The starting design was a nanobody set against a TusA family sulfurtransferase from Alphaproteobacteria, gripping it mainly through CDR2 and CDR3. Everything said here about structure and binding comes from computed models rather than measurements.

Target sequence: MQLDVSGHKCPIPVLRLRRIMEKMKPGHYVELKATDMMTLIDIPNFCRETGQKLVHTTETDKYIIFVIEKC

Starting nanobody, numbered sequentially along the chain: QVQLVETGGGLVQAGGSLRLSCVASGGIDSFALMGWFRQAPGKERDFVAGIRIRRGSTYYQDSVKGRFTISRDNAKNTVYLQMNSLKPEDTAVYYCKAENLRTYLPRDEQEVWGRGTLVTVSS

Folding the sequences together gives this model.
Amino acid sequence: MQLDVSGHKCPIPVLRLRRIMEKMKPGHYVELKATDMMTLIDIPNFCRETGQKLVHTTETDKYIIFVIEKC
Amino acid sequence: QVQLVETGGGLVQAGGSLRLSCVASGGIDSFALMGWFRQAPGKERDFVAGIRIRRGSTYYQDSVKGRFTISRDNAKNTVYLQMNSLKPEDTAVYYCKAENLRTYLPRDEQEVWGRGTLVTVSS
């Protein structure tokens, strides 16, 4: 599952992630695509707070890509 | 286990400069991101500046852009925050943080915080 929040700033990316993950079944993944650097702070904090697994984070020239497993 | 030690805080007049240092006991290469946060009395801890350790990309809160510079010295396992043109509003305890960007590890391997160093900017 992909969630594109590029161009959006704090708190929009994490709010959209929270809303989507509330609907997800355990064991499923979301690939979050972001441009706001605050996601490097907010997304790990969200995962720690909610018990989701932040499995991988990749940065390209334009984007930050988070892979998150619903637990 | 990695420990972070901040130094360089103190009292300085408005317009002055300070350089904060954060030394990581286990080396900085084990973390993906390091940065500085600050907490003024009665306020939440706020992001100040960050650096991606391997890529070198830097990130700043808007209120400090152009005044603060984050950098790293891999040989010394140290991250610096050069603070110029200091204002009374910059008064806070400054904390160093290291972040792995992975939350399936034990908590003390996911993120590590320093004890903080007090910066006071007088008018």

The binder's framework residues Phe37 and Phe47 lay against the target's helical Ile41, while CDR2 reached Met37, Leu40, Glu59 and Asp61. CDR3 surrounded the target's Arg48 and ran along the strand containing Leu54.

The first step, D29S in CDR1, was predicted to weaken binding. Neither side chain made lasting contact with the target. The binder's Arg55 and Tyr59 lost hydrogen bonds to the target's Glu59, so any effect was probably indirect.

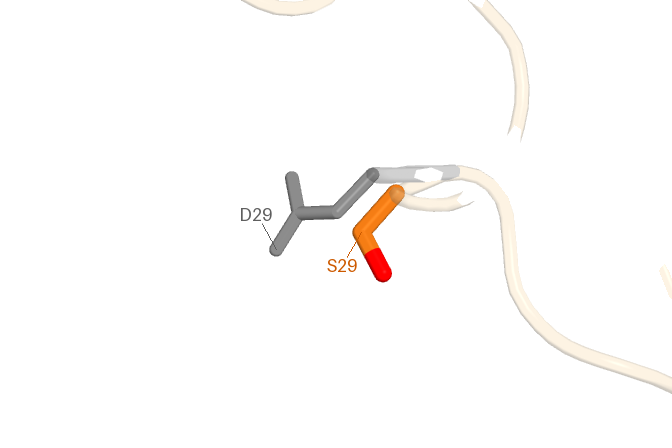
The D29S swap, with the old side chain gray and the new one orange; target residues are blue in the close-ups, but none is near enough to appear here. These views use one predicted model apiece and draw its polar contacts as dashes; the discussion ignores those that don't recur across predictions.

R55Y and Y59M, both in CDR2, gave a better predicted binder and were carried forward. Tyr55 gave up arginine's salt bridge to the target's Asp61, but kept the hydrogen bond to the Glu59 backbone and lay along the loop from Glu59 to Asp61. Met59 lost tyrosine's hydrogen bond and settled against the target's Met37 and Met38. A flexible, nonpolar side chain plausibly suited that patch, though this step could not divide the credit.

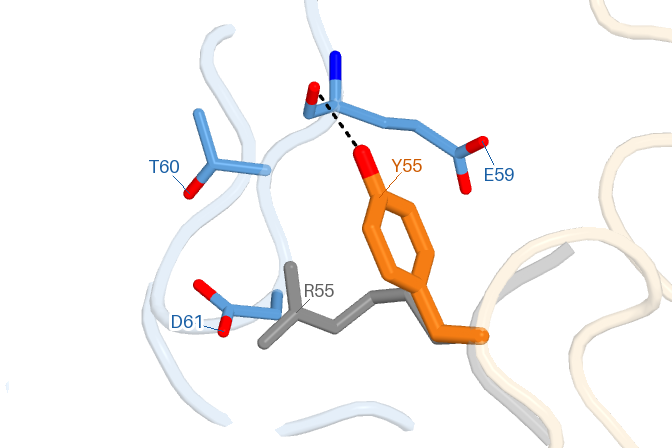
R55Y beside the target's Glu59, Thr60 and Asp61, with the old binder laid onto the new pose.

Adding A32Y in CDR1 and S57T in CDR2 was disfavored by the calculation. Tyr32 made fuller contact with the target's Glu59 than alanine had, but the binder's Thr57 only grazed Met37, which serine had rested against. CDR3 also lost hydrogen bonds to the target backbone, which may have outweighed the new contact.

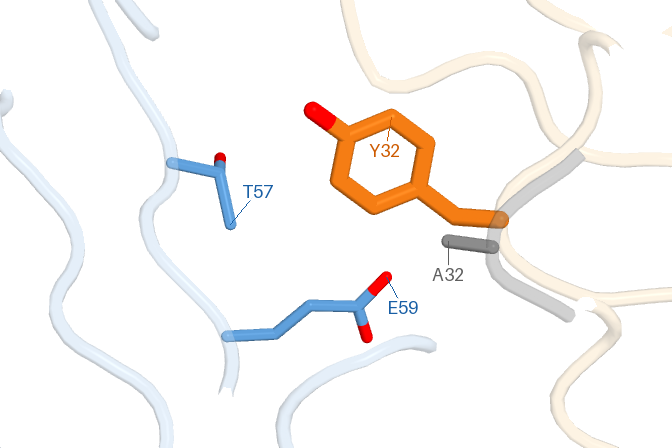
A32Y with the target's Thr57 and Glu59.

Y55R, paired with E111Y in CDR3, made a poorer predicted binder than the best design so far. Arg55 recovered its salt bridge to the target's Asp61, while Tyr111 still touched Arg48 but lacked glutamate's charge to pair with it. Either swap could have been responsible.

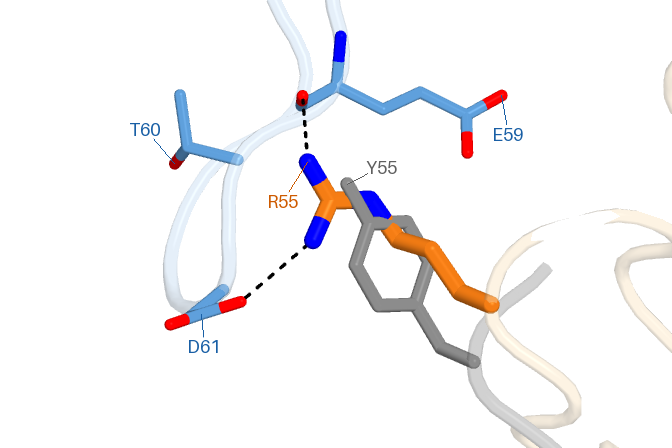
Y55R with the target's Glu59, Thr60 and Asp61.

Y104D in CDR3 was predicted to strengthen binding and was kept. In the best design so far, Tyr104 had no persistent partner, whereas Asp104 lay against the target's Lys53 and Val55. A short acidic side chain may suit the neighborhood of a lysine, although no salt bridge appeared. The binder's Met59 and Leu101 also gained contact with Leu40, while CDR3 lost some hydrogen bonds to the target backbone.

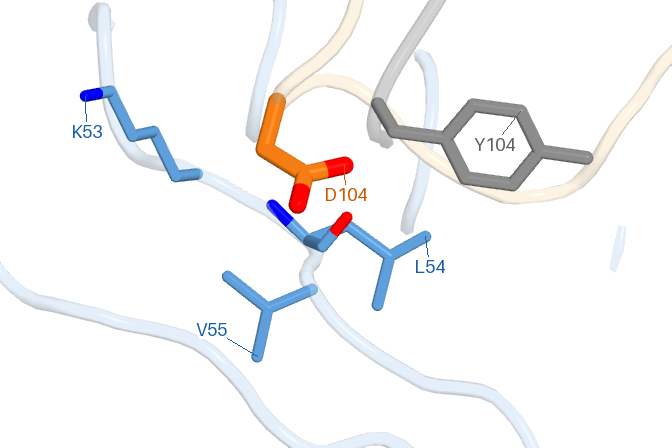
Y104D beside the target's Lys53, Leu54 and Val55, with the old binder laid onto the new pose.

The calculation favored A32P in CDR1 with E99D in CDR3, and both joined the best design so far. Pro32, like alanine, only brushed the target's Glu59. Asp99 kept the salt bridge to Arg48 but no longer touched Pro44. The binder's Arg107 also stopped pressing against Arg48, a like charge. That relief or a stiffer CDR1 might have helped, but the contacts gave no clear explanation.

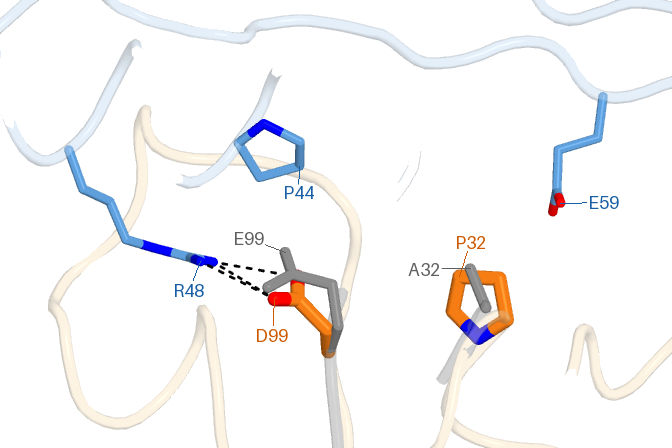
E99D and A32P with the target's Pro44, Arg48 and Glu59.

D99P was predicted to weaken binding greatly. Aspartate had paired with the target's Arg48, and without it the model found no reliable placement. Proline both removes the charge and constrains the backbone, so either could have upset CDR3.

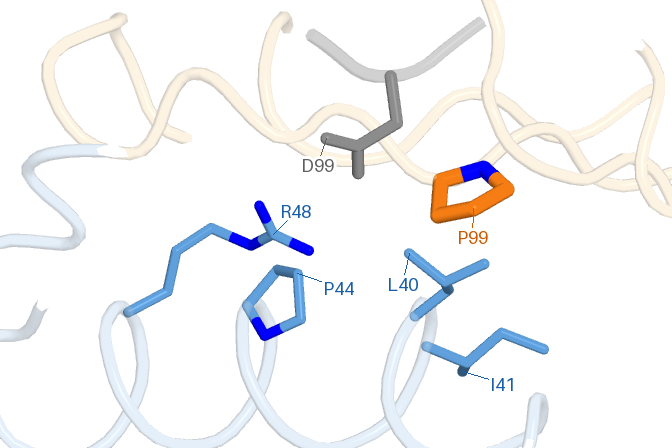
D99P with the target's Leu40, Ile41, Pro44 and Arg48.

R102A in CDR3 yielded a poorer predicted binder. Arginine had only skimmed the target's Arg48, Leu54 and Val55, and alanine still skimmed the first two. However, the binder's Thr103 lost contact with Cys47 and Asp104 with Val55, suggesting that Arg102 helped position its neighbors.

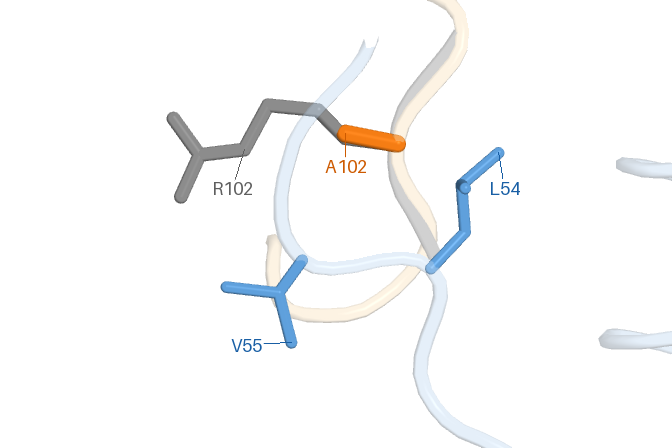
R102A with the target's Leu54 and Val55.

L33P in CDR1, combined with D104Y, was strongly disfavored. Leu33 had rested on the target's Leu40, and Asp104 on Lys53 and Val55, but the variant could not be docked with confidence. Tyr104 had been compatible with a bound model earlier, so a second consecutive proline in CDR1 was the likelier disruption, though it was not tested alone.

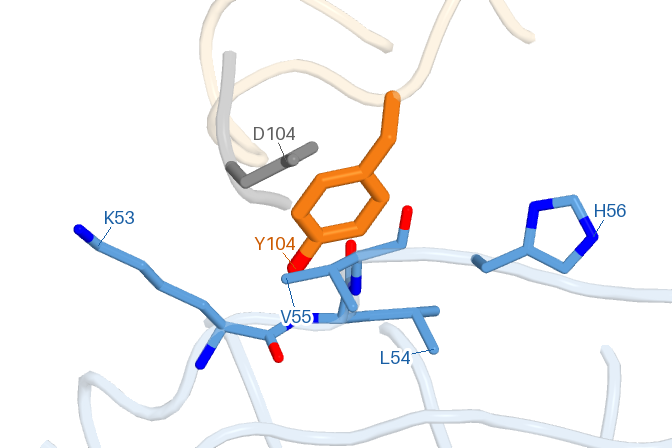
D104Y near the target's Lys53 through His56, with the variant laid onto the earlier design's pose.

T103W in CDR3 produced a much poorer predicted binder. Threonine had nestled against the target's Cys47, Arg48 and Leu54, hydrogen bonding to the backbone of Gln52 and Leu54. Tryptophan instead spread across Pro44 and the strand from Leu54 to Thr57. It gained a hydrogen bond to the target's Thr57 but lost the original ones, and the binder's Asp99 lost its salt bridge. The ring was probably too large for threonine's niche.

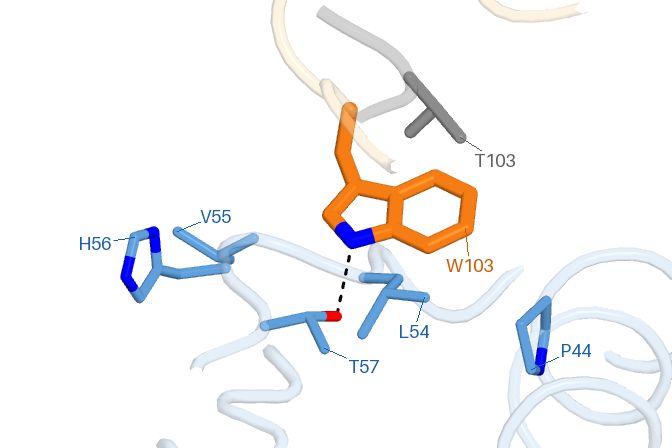
T103W with the target's Pro44 and Leu54 through Thr57, with the old binder laid onto the new pose.

M59Y on its own was predicted to weaken binding. Tyrosine retained the target's Met37 and Leu40 but exchanged Met38 for Ile41. This isolated a preference for methionine, perhaps because it molds to that helical surface better than a rigid ring.

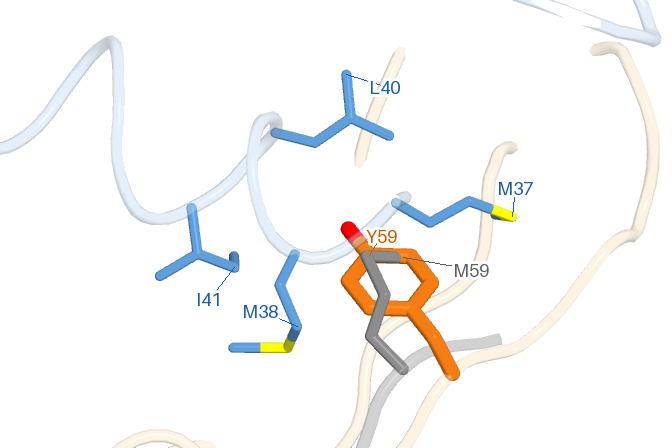
M59Y with the target's Met37, Met38, Leu40 and Ile41.

M59Y together with L101F in CDR3 was heavily disfavored. Leu101 had touched the target's Leu40 and Thr57, with its backbone hydrogen bonded to the latter, and no trustworthy complex emerged for the variant. Since M59Y alone had been less damaging, phenylalanine probably added a poor fit of its own.

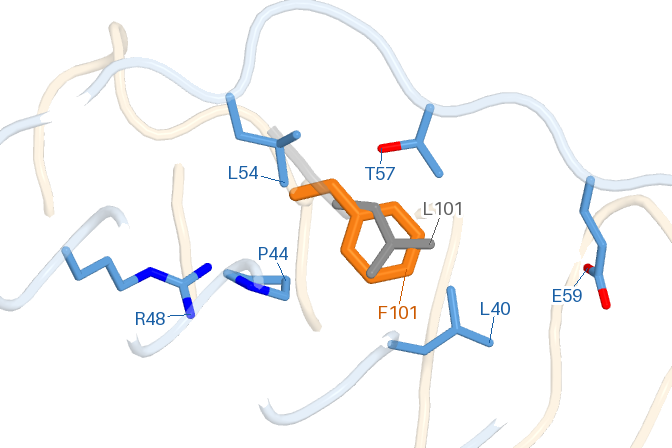
L101F with nearby target residues, including Leu40, Pro44, Leu54 and Thr57.

Predicted binding was also far weaker with M59S and T103Y. Ser59 still touched the target's Met37 and Met38 but fell short of Leu40. Tyr103 hydrogen bonded to the Leu40 backbone instead of Gln52 and Leu54, and the binder shifted. This echoed the trouble with tryptophan, although serine may have contributed.

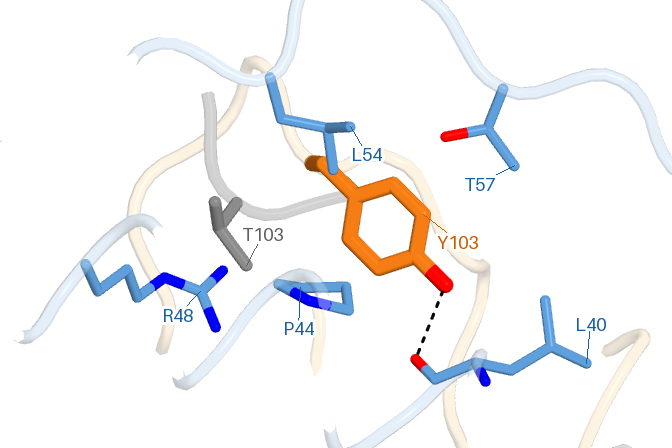
T103Y with the target's Leu40, Pro44, Arg48, Leu54 and Thr57, with the old binder laid onto the new pose.

Y55L with T103R gave a poorer predicted binder. Leu55 touched only Glu59 of the target loop and lost the hydrogen bond there. Arg103 preserved the backbone pairing with the target's Leu54, which may explain why the decline was smaller than with aromatics. It also put a positive charge beside Arg48, and the binder's Asp99 lost its salt bridge.

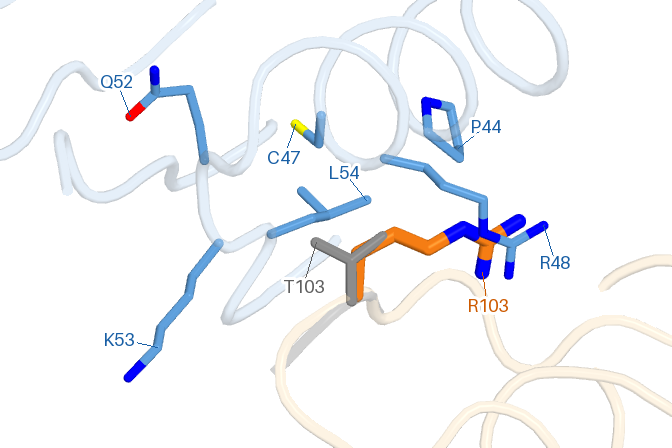
T103R with the target's Pro44, Cys47, Arg48 and Gln52 through Leu54.

The calculation strongly disfavored P32D with R52Y in CDR2. Pro32 had contributed little direct contact, but Arg52 had lain across the target's Met37 and Leu40, formed a salt bridge with Glu59 and hydrogen bonded to the Thr60 backbone. The variant's placement was too uncertain to read. Removing a positive charge and adding a negative one near Glu59 could both have hurt.

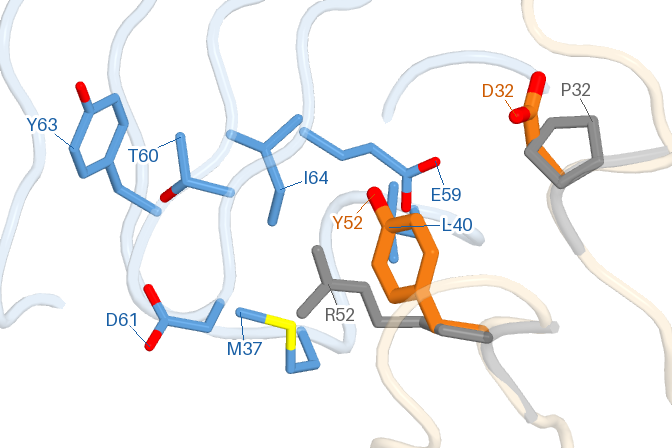
R52Y and P32D near the target's Met37, Leu40 and Glu59 through Asp61, with the variant laid onto the earlier design's pose.

L33T with Y55V was predicted to weaken binding sharply. Thr33 maintained contact with the target's Leu40, whereas the binder's Val55 only grazed Asp61 and lost tyrosine's hydrogen bond and broad loop contact. That pointed toward valine being too short, without clearing Thr33.

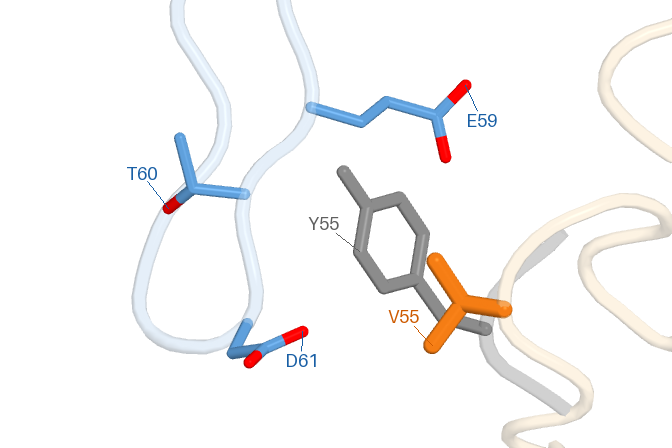
Y55V with the target's Glu59, Thr60 and Asp61.

The best design overall carried A32P, R55Y, Y59M, E99D and Y104D. It was a far better predicted binder than the start, with a confidently modelled interface.

Final sequence: QVQLVETGGGLVQAGGSLRLSCVASGGIDSFPLMGWFRQAPGKERDFVAGIRIRYGSTMYQDSVKGRFTISRDNAKNTVYLQMNSLKPEDTAVYYCKADNLRTDLPRDEQEVWGRGTLVTVSS

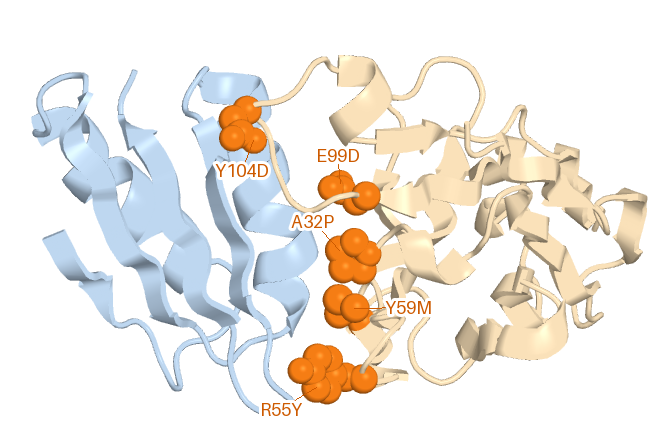
The final complex, with the target pale blue, the binder pale orange and the side chains that differ from the start as orange spheres.

Against this target, the predictions favored nonpolar cover for Met37, Met38, Leu40 and Ile41, supplied by the binder's Met59, Leu33 and Leu101 along with the unvaried Phe47. The target's acidic loop around Glu59 was best met by a positive Arg52 and a long, hydrogen-bonding Tyr55. Its Arg48 suited acidic partners at binder positions 99 and 111. Along its strand, the preferred arrangement was a small, polar Thr103 bonded to the backbone, flanked by Arg102 and Asp104. The predictions argued against bulky side chains at binder position 103, proline at 99 and tyrosine at 59. From paired swaps, they also suggested avoiding an aromatic at 101, proline at 33, shorter aliphatic residues at 55 and the loss of Arg52.